# Editing a minibinder against a GP-PDE domain-containing protein

The target is a GP-PDE domain-containing protein from Pleomorphomonadaceae.

Target sequence: MLDLDEAGLDLYRAGHRTRLKWHMGRRVRADVPFTPSRTAEAMAFGASFEVDLNRHAGAGFAVLHDATLDRETDGHGPVIAAGPDALRRLKLRRPSGEITGEKVLLLDDLAALVRAGPVHPETLIQLDLKVGAEAIDAATVEAFANVLAGVAPHFILSGGDRAAVARLGRATAGLHLGFDPCNDGTVAAIEAGADLDAFVADALAALPEASLVYLDYRAVLAADRRGVDLIAAFHAAGRRIDAYTLDLDHRDADASLKRLIELEADQITTNEPDAVARRAVELGLAERN

Starting binder sequence: GDDREIKELENDRQLFRLLERLKRFKRRKARLERKLKELKKDGKDDSDDDDGDDDDDDNETRAFRIEIHIQFLEYLIDRLEERIKEIRR

A model of the two together, with the target as the first chain:
Amino acid sequence: MLDLDEAGLDLYRAGHRTRLKWHMGRRVRADVPFTPSRTAEAMAFGASFEVDLNRHAGAGFAVLHDATLDRETDGHGPVIAAGPDALRRLKLRRPSGEITGEKVLLLDDLAALVRAGPVHPETLIQLDLKVGAEAIDAATVEAFANVLAGVAPHFILSGGDRAAVARLGRATAGLHLGFDPCNDGTVAAIEAGADLDAFVADALAALPEASLVYLDYRAVLAADRRGVDLIAAFHAAGRRIDAYTLDLDHRDADASLKRLIELEADQITTNEPDAVARRAVELGLAERN
Amino acid sequence: GDDREIKELENDRQLFRLLERLKRFKRRKARLERKLKELKKDGKDDSDDDDGDDDDDDNETRAFRIEIHIQFLEYLIDRLEERIKEIRR
């Protein structure tokens, strides 16, 4: 490994590893999401990182968050109406509106980069599907599986439509699946005394194929305040846990970071993994390897 | 002392491995740069340079992916060079 201080940004405490997941492929909060340069870097260092997928006019997917091109790129209109060649010519925008030199990636470009290597063996790329089953026909399923063939173990698929995720997962050998049982009301329900055994059981039943469960970090901490260790409950059922999304400007961020590491989250999702890793070490919460 | 001598031998072995990686990555980058230049010639020079990597992608897509791969190698080369400087200090 070239530089373990930056490699994956893994944190170690008491024999447990907590990875920092790069939300939207960002190392620092100011990064433009999904840039090819950060993606290549993440793969070299063995990062756990996340990108979003939207359908384009072909049978494949673009690495973009929005259903339209206008905010994120120098293009216009719906992603679903844009062809793959046209998408590859587009440039990404800064939040200021400034056009960058960074081009839009398609999923097949991302898979080709992983295939070409070198890619760090710990590299894990979350593909967060932004479309549902209505956008997933048989040709899409076939193209998805073909694109990821031979490299699928570097990827984990998630999305709001469980049926779409399960269908793509069944077609794609070696692909990991992730499930997020949380919604806008989850934290409040836990604080109000919701049955947490039922919460865990329902999450496990919702997508039994999932190897990782994503939890709002505030839900983890709300359960903890009730004396319930949600992470341990999912670990007992064989699931890894990603606690999302913790940034350092959040209320009580230092205490939240400390507690999530103590509770042995497997990943913490953040928009600023460099700063979070540095803060964890500064506070004596964990070591870098 | 013996400890100093052992440490120097360990550093020499590490430096050798890093220099070999650096050499390999520079060769890969140079090869990709040549391929990219060939793909960017006036569009009519799509010669029968078949290296067994025959897929359905057009030259524009191949060039796009090569550009990204060059960026990847540049980053790796930079990190190796920094590590080598640290060891030679």

All structures and outcomes here are computed, not measured, and real binding may differ.

## Design 1: R65→E, L80→I

In the starting binder, the initial working design, R65 forms salt bridges with target D108 and D109 and rests on A112, near the like-charged R88. Binder L80 touches target L2.

Against the working design, these edits are predicted to leave a poorer binder. The model cannot place it reliably. Glutamate facing two aspartates probably turns attraction into repulsion, though L80→I may contribute.

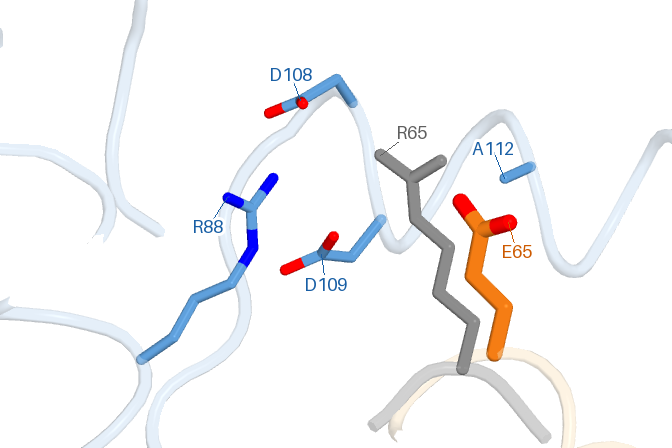
R65→E laid onto the earlier pose near target R88, D108, D109 and A112, with the old side chain gray, the new one orange and target residues blue. Each close-up shows one of several predicted models, with close polar atoms joined by dashes; the text goes by what most predictions agree on, which may be fewer bonds.

## Design 2: R28→H, D58→Y

Binder R28, on the first helix, hydrogen-bonds to the target backbone at A116 and G117. Binder D58, on the second, lies near target D85, another acid.

Set against the working design, the variant's predicted binding is about the same. Neither new residue holds a lasting contact. Binder D57 gains a salt bridge with target R89, while binder T61 loses its hydrogen bond to target R88. R28's hydrogen bonds seem dispensable. The edits are not kept.

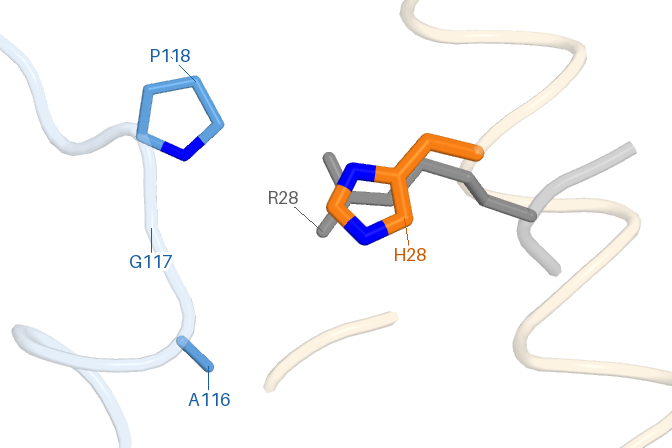
R28→H beside target A116, G117 and P118.

## Design 3: F64→L, E67→R, F72→I

On the second helix, binder F64 lies against target K103, L105 and D109, and E67 pairs with that same lysine. Binder F72 covers target A40, A44 and P118.

In this model, the edits appear to leave the binder far worse at binding the target. No dependable pose emerges. Arginine could repel K103, and either ring replacement could fit poorly, but these effects cannot be separated.

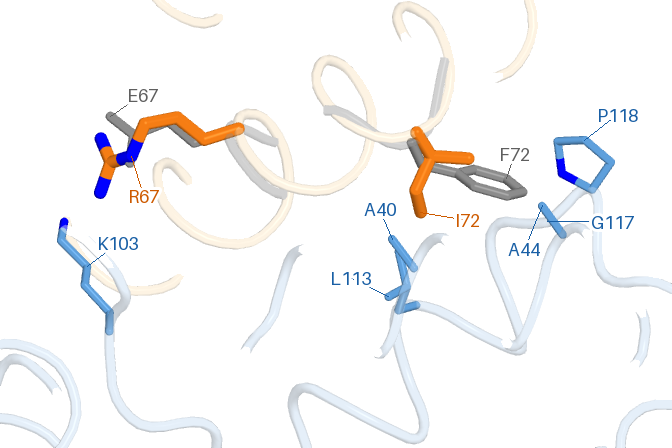
F72→I and E67→R laid onto the earlier pose near target A40, A44, K103 and P118.

## Design 4: F64→V, E67→N

The edits replace the binder ring lying on target K103, L105 and D109, and the glutamate paired with K103.

Relative to the working design, this variant is expected to bind far worse. Its placement is uncertain. Valine offers much less nonpolar surface and asparagine has no charge, so the pair may loosen the hold around K103.

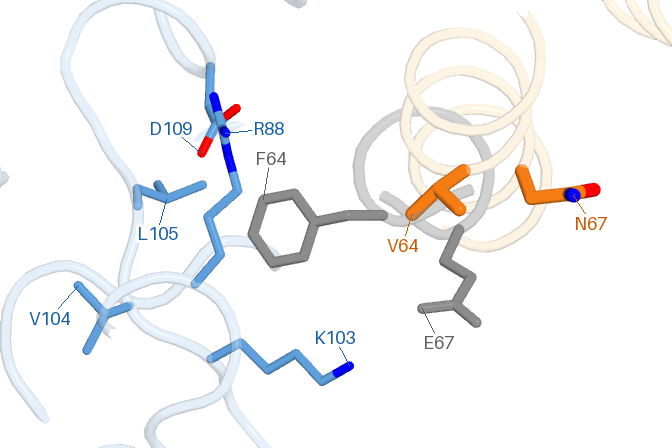
F64→V and E67→N near target K103, L105 and D109.

## Design 5: F64→E, F72→Y

Binder F64 sits by target L105 and D109, while binder F72 occupies the nonpolar patch of target A40, A44 and P118.

The two edits are predicted to leave a much poorer binder than the working design, with no trustworthy pose. Both add polar groups that are costly to bury, and the glutamate may also repel D109.

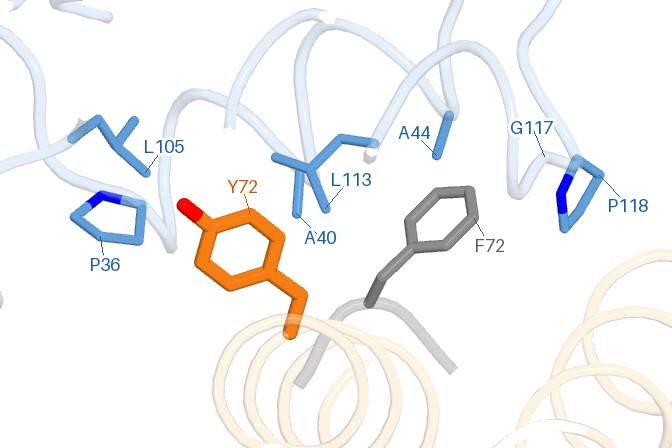
F72→Y near target A40, A44, L113 and P118.

## Design 6: R21→L, H69→F

Binder R21 only grazes target M1. Binder H69 leans on target A116 and hydrogen-bonds to the G117 backbone.

Compared with the working design, the variant's computed binding is inferior. The model settles on no clear arrangement. Phenylalanine cannot make histidine's hydrogen bond, a plausible cause, although the edit at 21 is not ruled out.

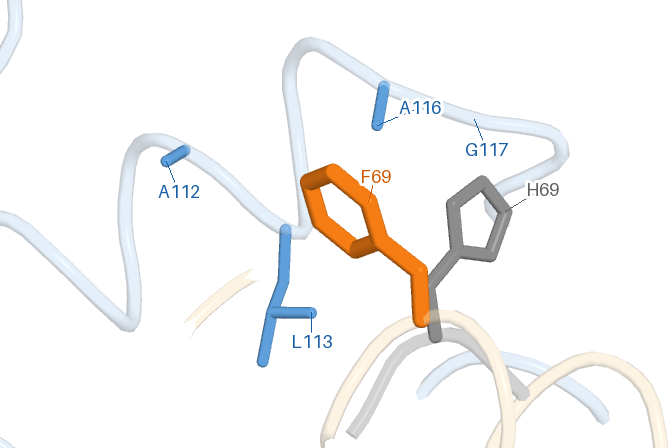
H69→F near target A112, L113, A116 and G117.

## Design 7: E60→K, R65→W, Q71→N

Binder E60 forms a salt bridge with target R89, and binder R65 pairs with target D108 and D109. Binder Q71 brushes target P36 and S37.

In the model, this set appears to make the binder much worse at binding the target. Its position is unresolved. Lysine would face a like charge and bulky, neutral tryptophan cannot pair with aspartates, so lost charge matching is a likely explanation.

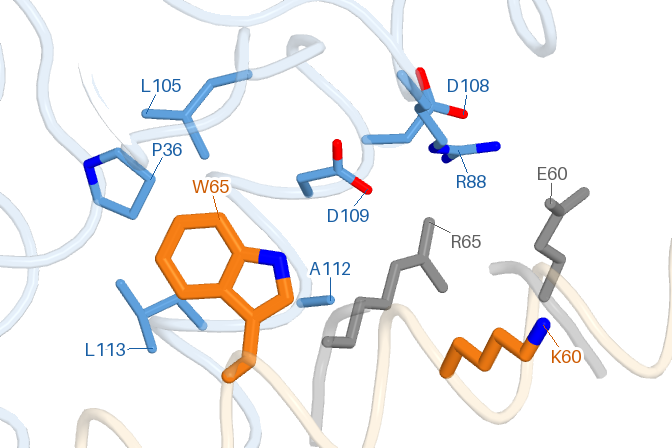
R65→W and E60→K near target R88, D108, D109 and A112.

## Design 8: E60→K, F64→W

These edits alter the binder's partner for target R89 and its ring against target K103, L105 and D109.

Relative to the working design, predicted binding is far weaker, and the pose is unreliable. Tryptophan is aromatic but may be too large for the site. The charge reversal at 60 could equally be responsible.

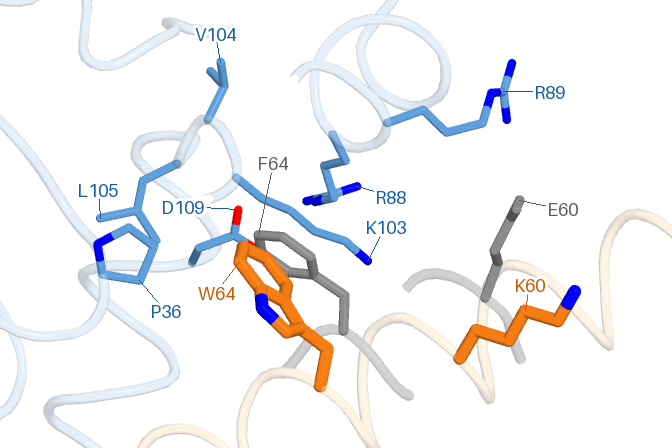
F64→W and E60→K near target R89, K103, L105 and D109.

## Design 9: D58→N, H69→P

Binder D58 sits close to the like-charged target D85. Binder H69 contacts target A116 and the G117 backbone.

Against the working design, the pair is predicted to give a poorer binder, which the model cannot dock with certainty. Proline gives up the hydrogen bond to G117 and tends to bend a helix. It is the likelier cause, since design 2 tolerates losing D58.

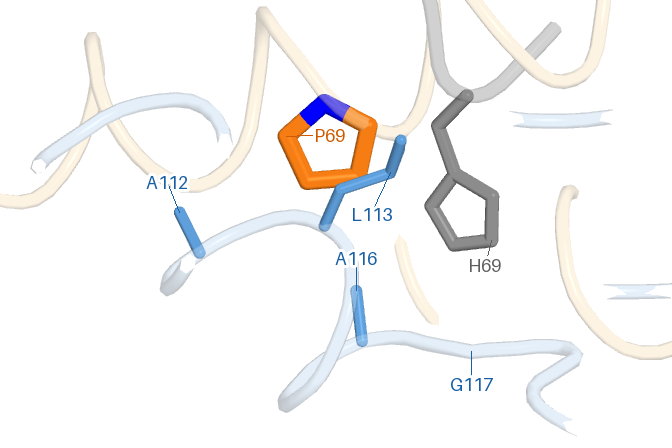
H69→P near target A112, L113, A116 and G117.

## Design 10: R28→W, E60→Q

Binder R28 reaches the target backbone at A116 and G117, and binder E60 pairs with target R89.

The variant's modelled binding is indistinguishable from that of the working design. W28 lies against target G117 and P118, while Q60 only skims target D85. New packing may offset the lost polar contacts, and the salt bridge from 60 looks optional. Neither edit is carried forward.

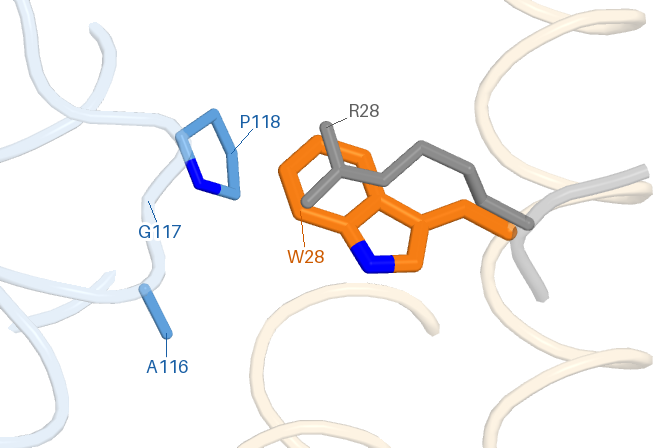
R28→W beside target A116, G117 and P118.

## Design 11: I68→L, Y75→F

On the second helix, binder I68 nestles against target P36 and L113, and binder Y75 lies on target E41 and F45.

In this model, the edits appear to leave the binder far better at binding the target, and the variant becomes the working design. L68 keeps the same partners, while F75 rests on target A40 and E41. Binder F64 now reaches target P36, and binder R79 hydrogen-bonds to the target backbone at E6 and A44, although R65 loses its salt bridge to target D108.

Leucine branches farther from the backbone than isoleucine and suits helices better, while phenylalanine has no hydroxyl to accommodate. Either could help the helix seat more snugly.

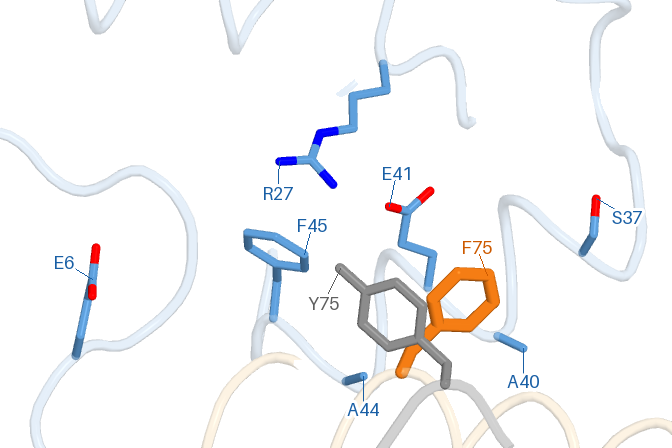
Y75→F near target A40, E41, A44 and F45.

## Design 12: L18→F, L68→I

Binder L18 lightly touches target D3. Binder L68, against target P36 and L113, returns to isoleucine.

Relative to the working design, this variant is expected to bind far worse. F18 settles on target D3, and I68 retains P36 and L113. Binder R65 regains its salt bridge to target D108, but binder F64, H69 and F72 lose touch with target P36, L113 and V119, respectively. This suggests that shape at 68 governs how its neighbours sit, though F18 prevents a clean attribution.

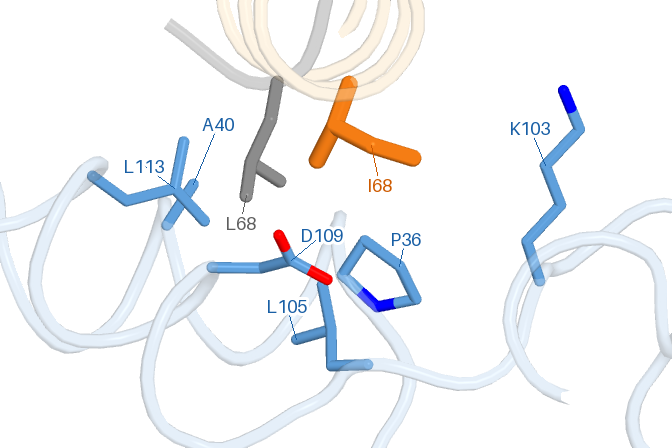
L68→I near target P36, A40, L105 and L113.

## Design 13: F64→Y, R65→N, F75→M

Binder F64 now spans target P36, K103, L105 and D109, and binder R65 pairs with D109. Binder F75 covers target A40 and E41.

Against the working design, these edits are predicted to leave a far poorer binder, without a well-defined pose. An added hydroxyl at 64, a lost charge at 65 and a flexible chain at 75 could each disturb the fit.

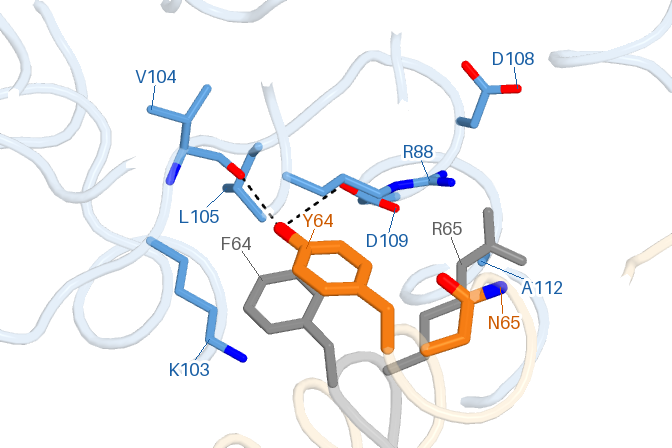
F64→Y and R65→N near target K103, L105, D108 and D109.

## Design 14: R65→F, H69→Y, R79→N

Binder R65 pairs with target D109, and binder H69 touches target L113, A116 and the G117 backbone. Binder R79 forms a salt bridge with target E6, hydrogen-bonds to the E6 and A44 backbone, and lies along L4 and F45.

Set against the working design, the variant's computed binding is greatly inferior. No convincing pose is found. Removing both arginines probably frees the helix from two acidic sites, and tyrosine may not reproduce histidine's hydrogen-bond geometry.

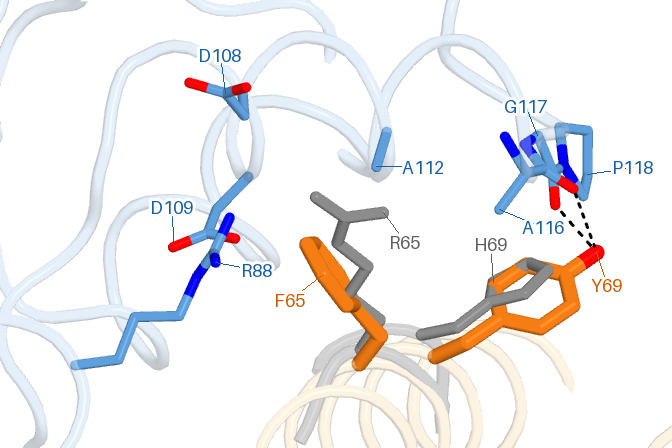
R65→F and H69→Y near target D108, D109, A116 and G117.

## Design 15: L39→T, F72→L, L76→A

Binder L39, on the first helix, makes no lasting target contact. Binder F72 sits among target A40, M43, A44, L113, G117, P118 and V119. One turn along, binder L76 touches target L2, L4, A44 and P118.

In the model, these edits appear to make the binder better at binding the target, and all three enter the working design. T39 stays off the interface, L72 keeps the ring's partners except V119, and A76 touches only L2. Binder L73 and L80 pick up target P118 and L2, respectively, and binder R79 gains a hydrogen bond to the target F45 backbone. Binder F25 loses target L2, and H69 loses target L113.

Smaller side chains may let the helix settle closer, though no edit is tested alone. The poor predictions with isoleucine or tyrosine at 72 also involve edits at 64, so they say little about this site.

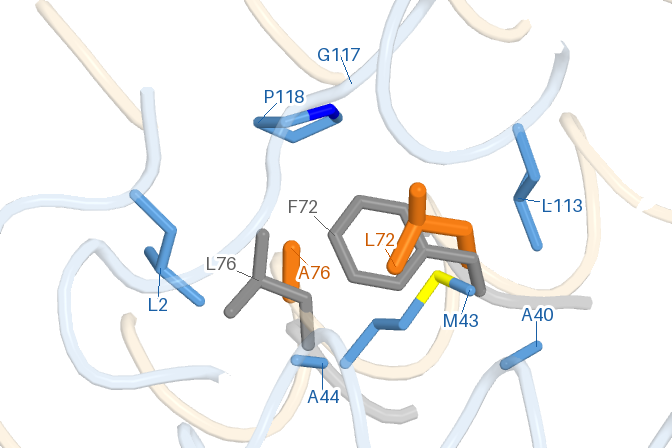
F72→L and L76→A near target L2, A40, M43, A44 and P118.

## Design 16: F25→Y, R83→Q

Binder F25, on the first helix, rests on target P118. Binder R83 has only a glancing contact with target D5.

Relative to the working design, the variant is expected to bind about the same. Y25 still covers P118, and Q83 makes no persistent contact. Binder R21, R79 and L80 lose contacts with target D3, L4 and L2, respectively. Either ring seems to suit the proline. The edits are set aside.

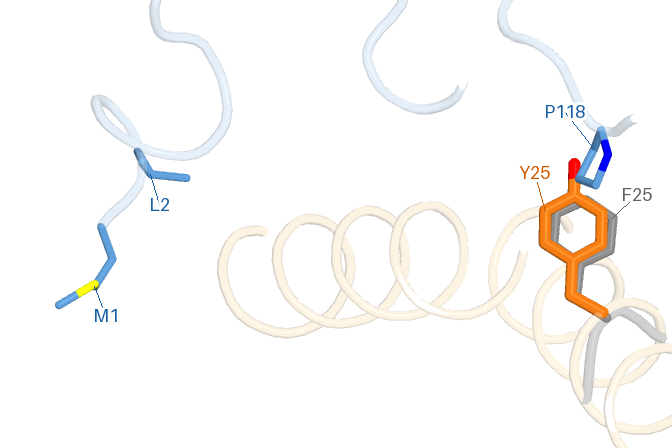
F25→Y beside target M1, L2 and P118.

## Design 17: F25→Y, D57→A

Binder F25 lies on target P118, while binder D57 pairs with target R89 but also sits near the like-charged D85.

Against the working design, these edits are predicted to leave binding essentially unchanged. Y25 keeps P118 and A57 touches target D85, while binder R21 and R79 again lose target D3 and L4. Removing an attraction and a repulsion together may roughly cancel out. The edits are not adopted.

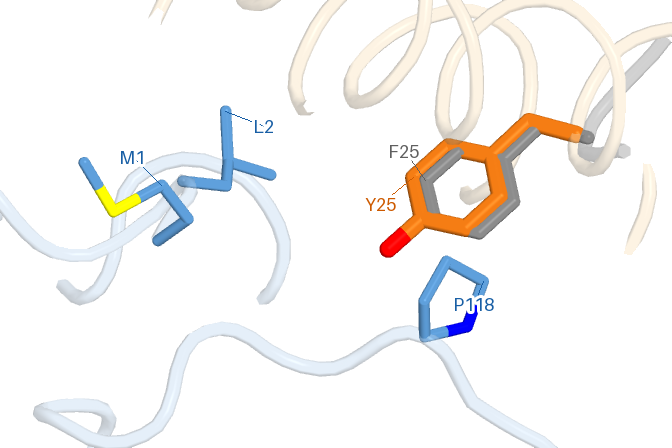
F25→Y near target M1, L2 and P118.

## The best design and what the target wants

Design 15 is the best overall, carrying L39→T, I68→L, F72→L, Y75→F and L76→A. It is predicted to bind far better than the start, and the model is confident of its interface.

Final binder sequence: GDDREIKELENDRQLFRLLERLKRFKRRKARLERKLKETKKDGKDDSDDDDGDDDDDDNETRAFRIELHIQLLEFAIDRLEERIKEIRR

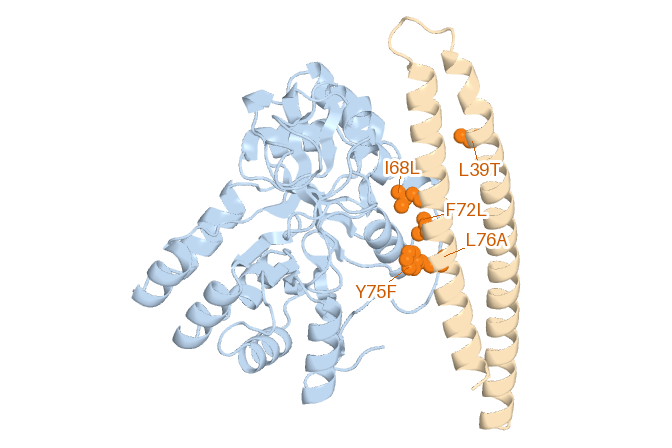
The final complex, with the target pale blue, the binder pale orange and side chains that differ from the start as orange spheres.

The predictions favor an interface carried by the binder's second helix, with a well-fitted nonpolar centre. That means phenylalanine at 64 by target P36 and L105, leucine at 68 against P36 and L113, and leucine at 72 among A40, M43, A44 and P118. Phenylalanine at 75, over target A40 and E41, and a small alanine at 76, by target L2, complete the face.

Around it, the favored designs keep binder R65 for target D109, H69 for the G117 backbone, and R79 for E6 and the nearby backbone. Binder positions 25, 28, 57, 58 and 83 appear more forgiving, and 60 tolerates glutamine.

The predictions argue against replacing binder F64, R65 or H69, returning to isoleucine at 68, or placing positive charges at 60 and 67, opposite target R89 and K103. Because every design combines edits, these preferences for individual positions remain inferences.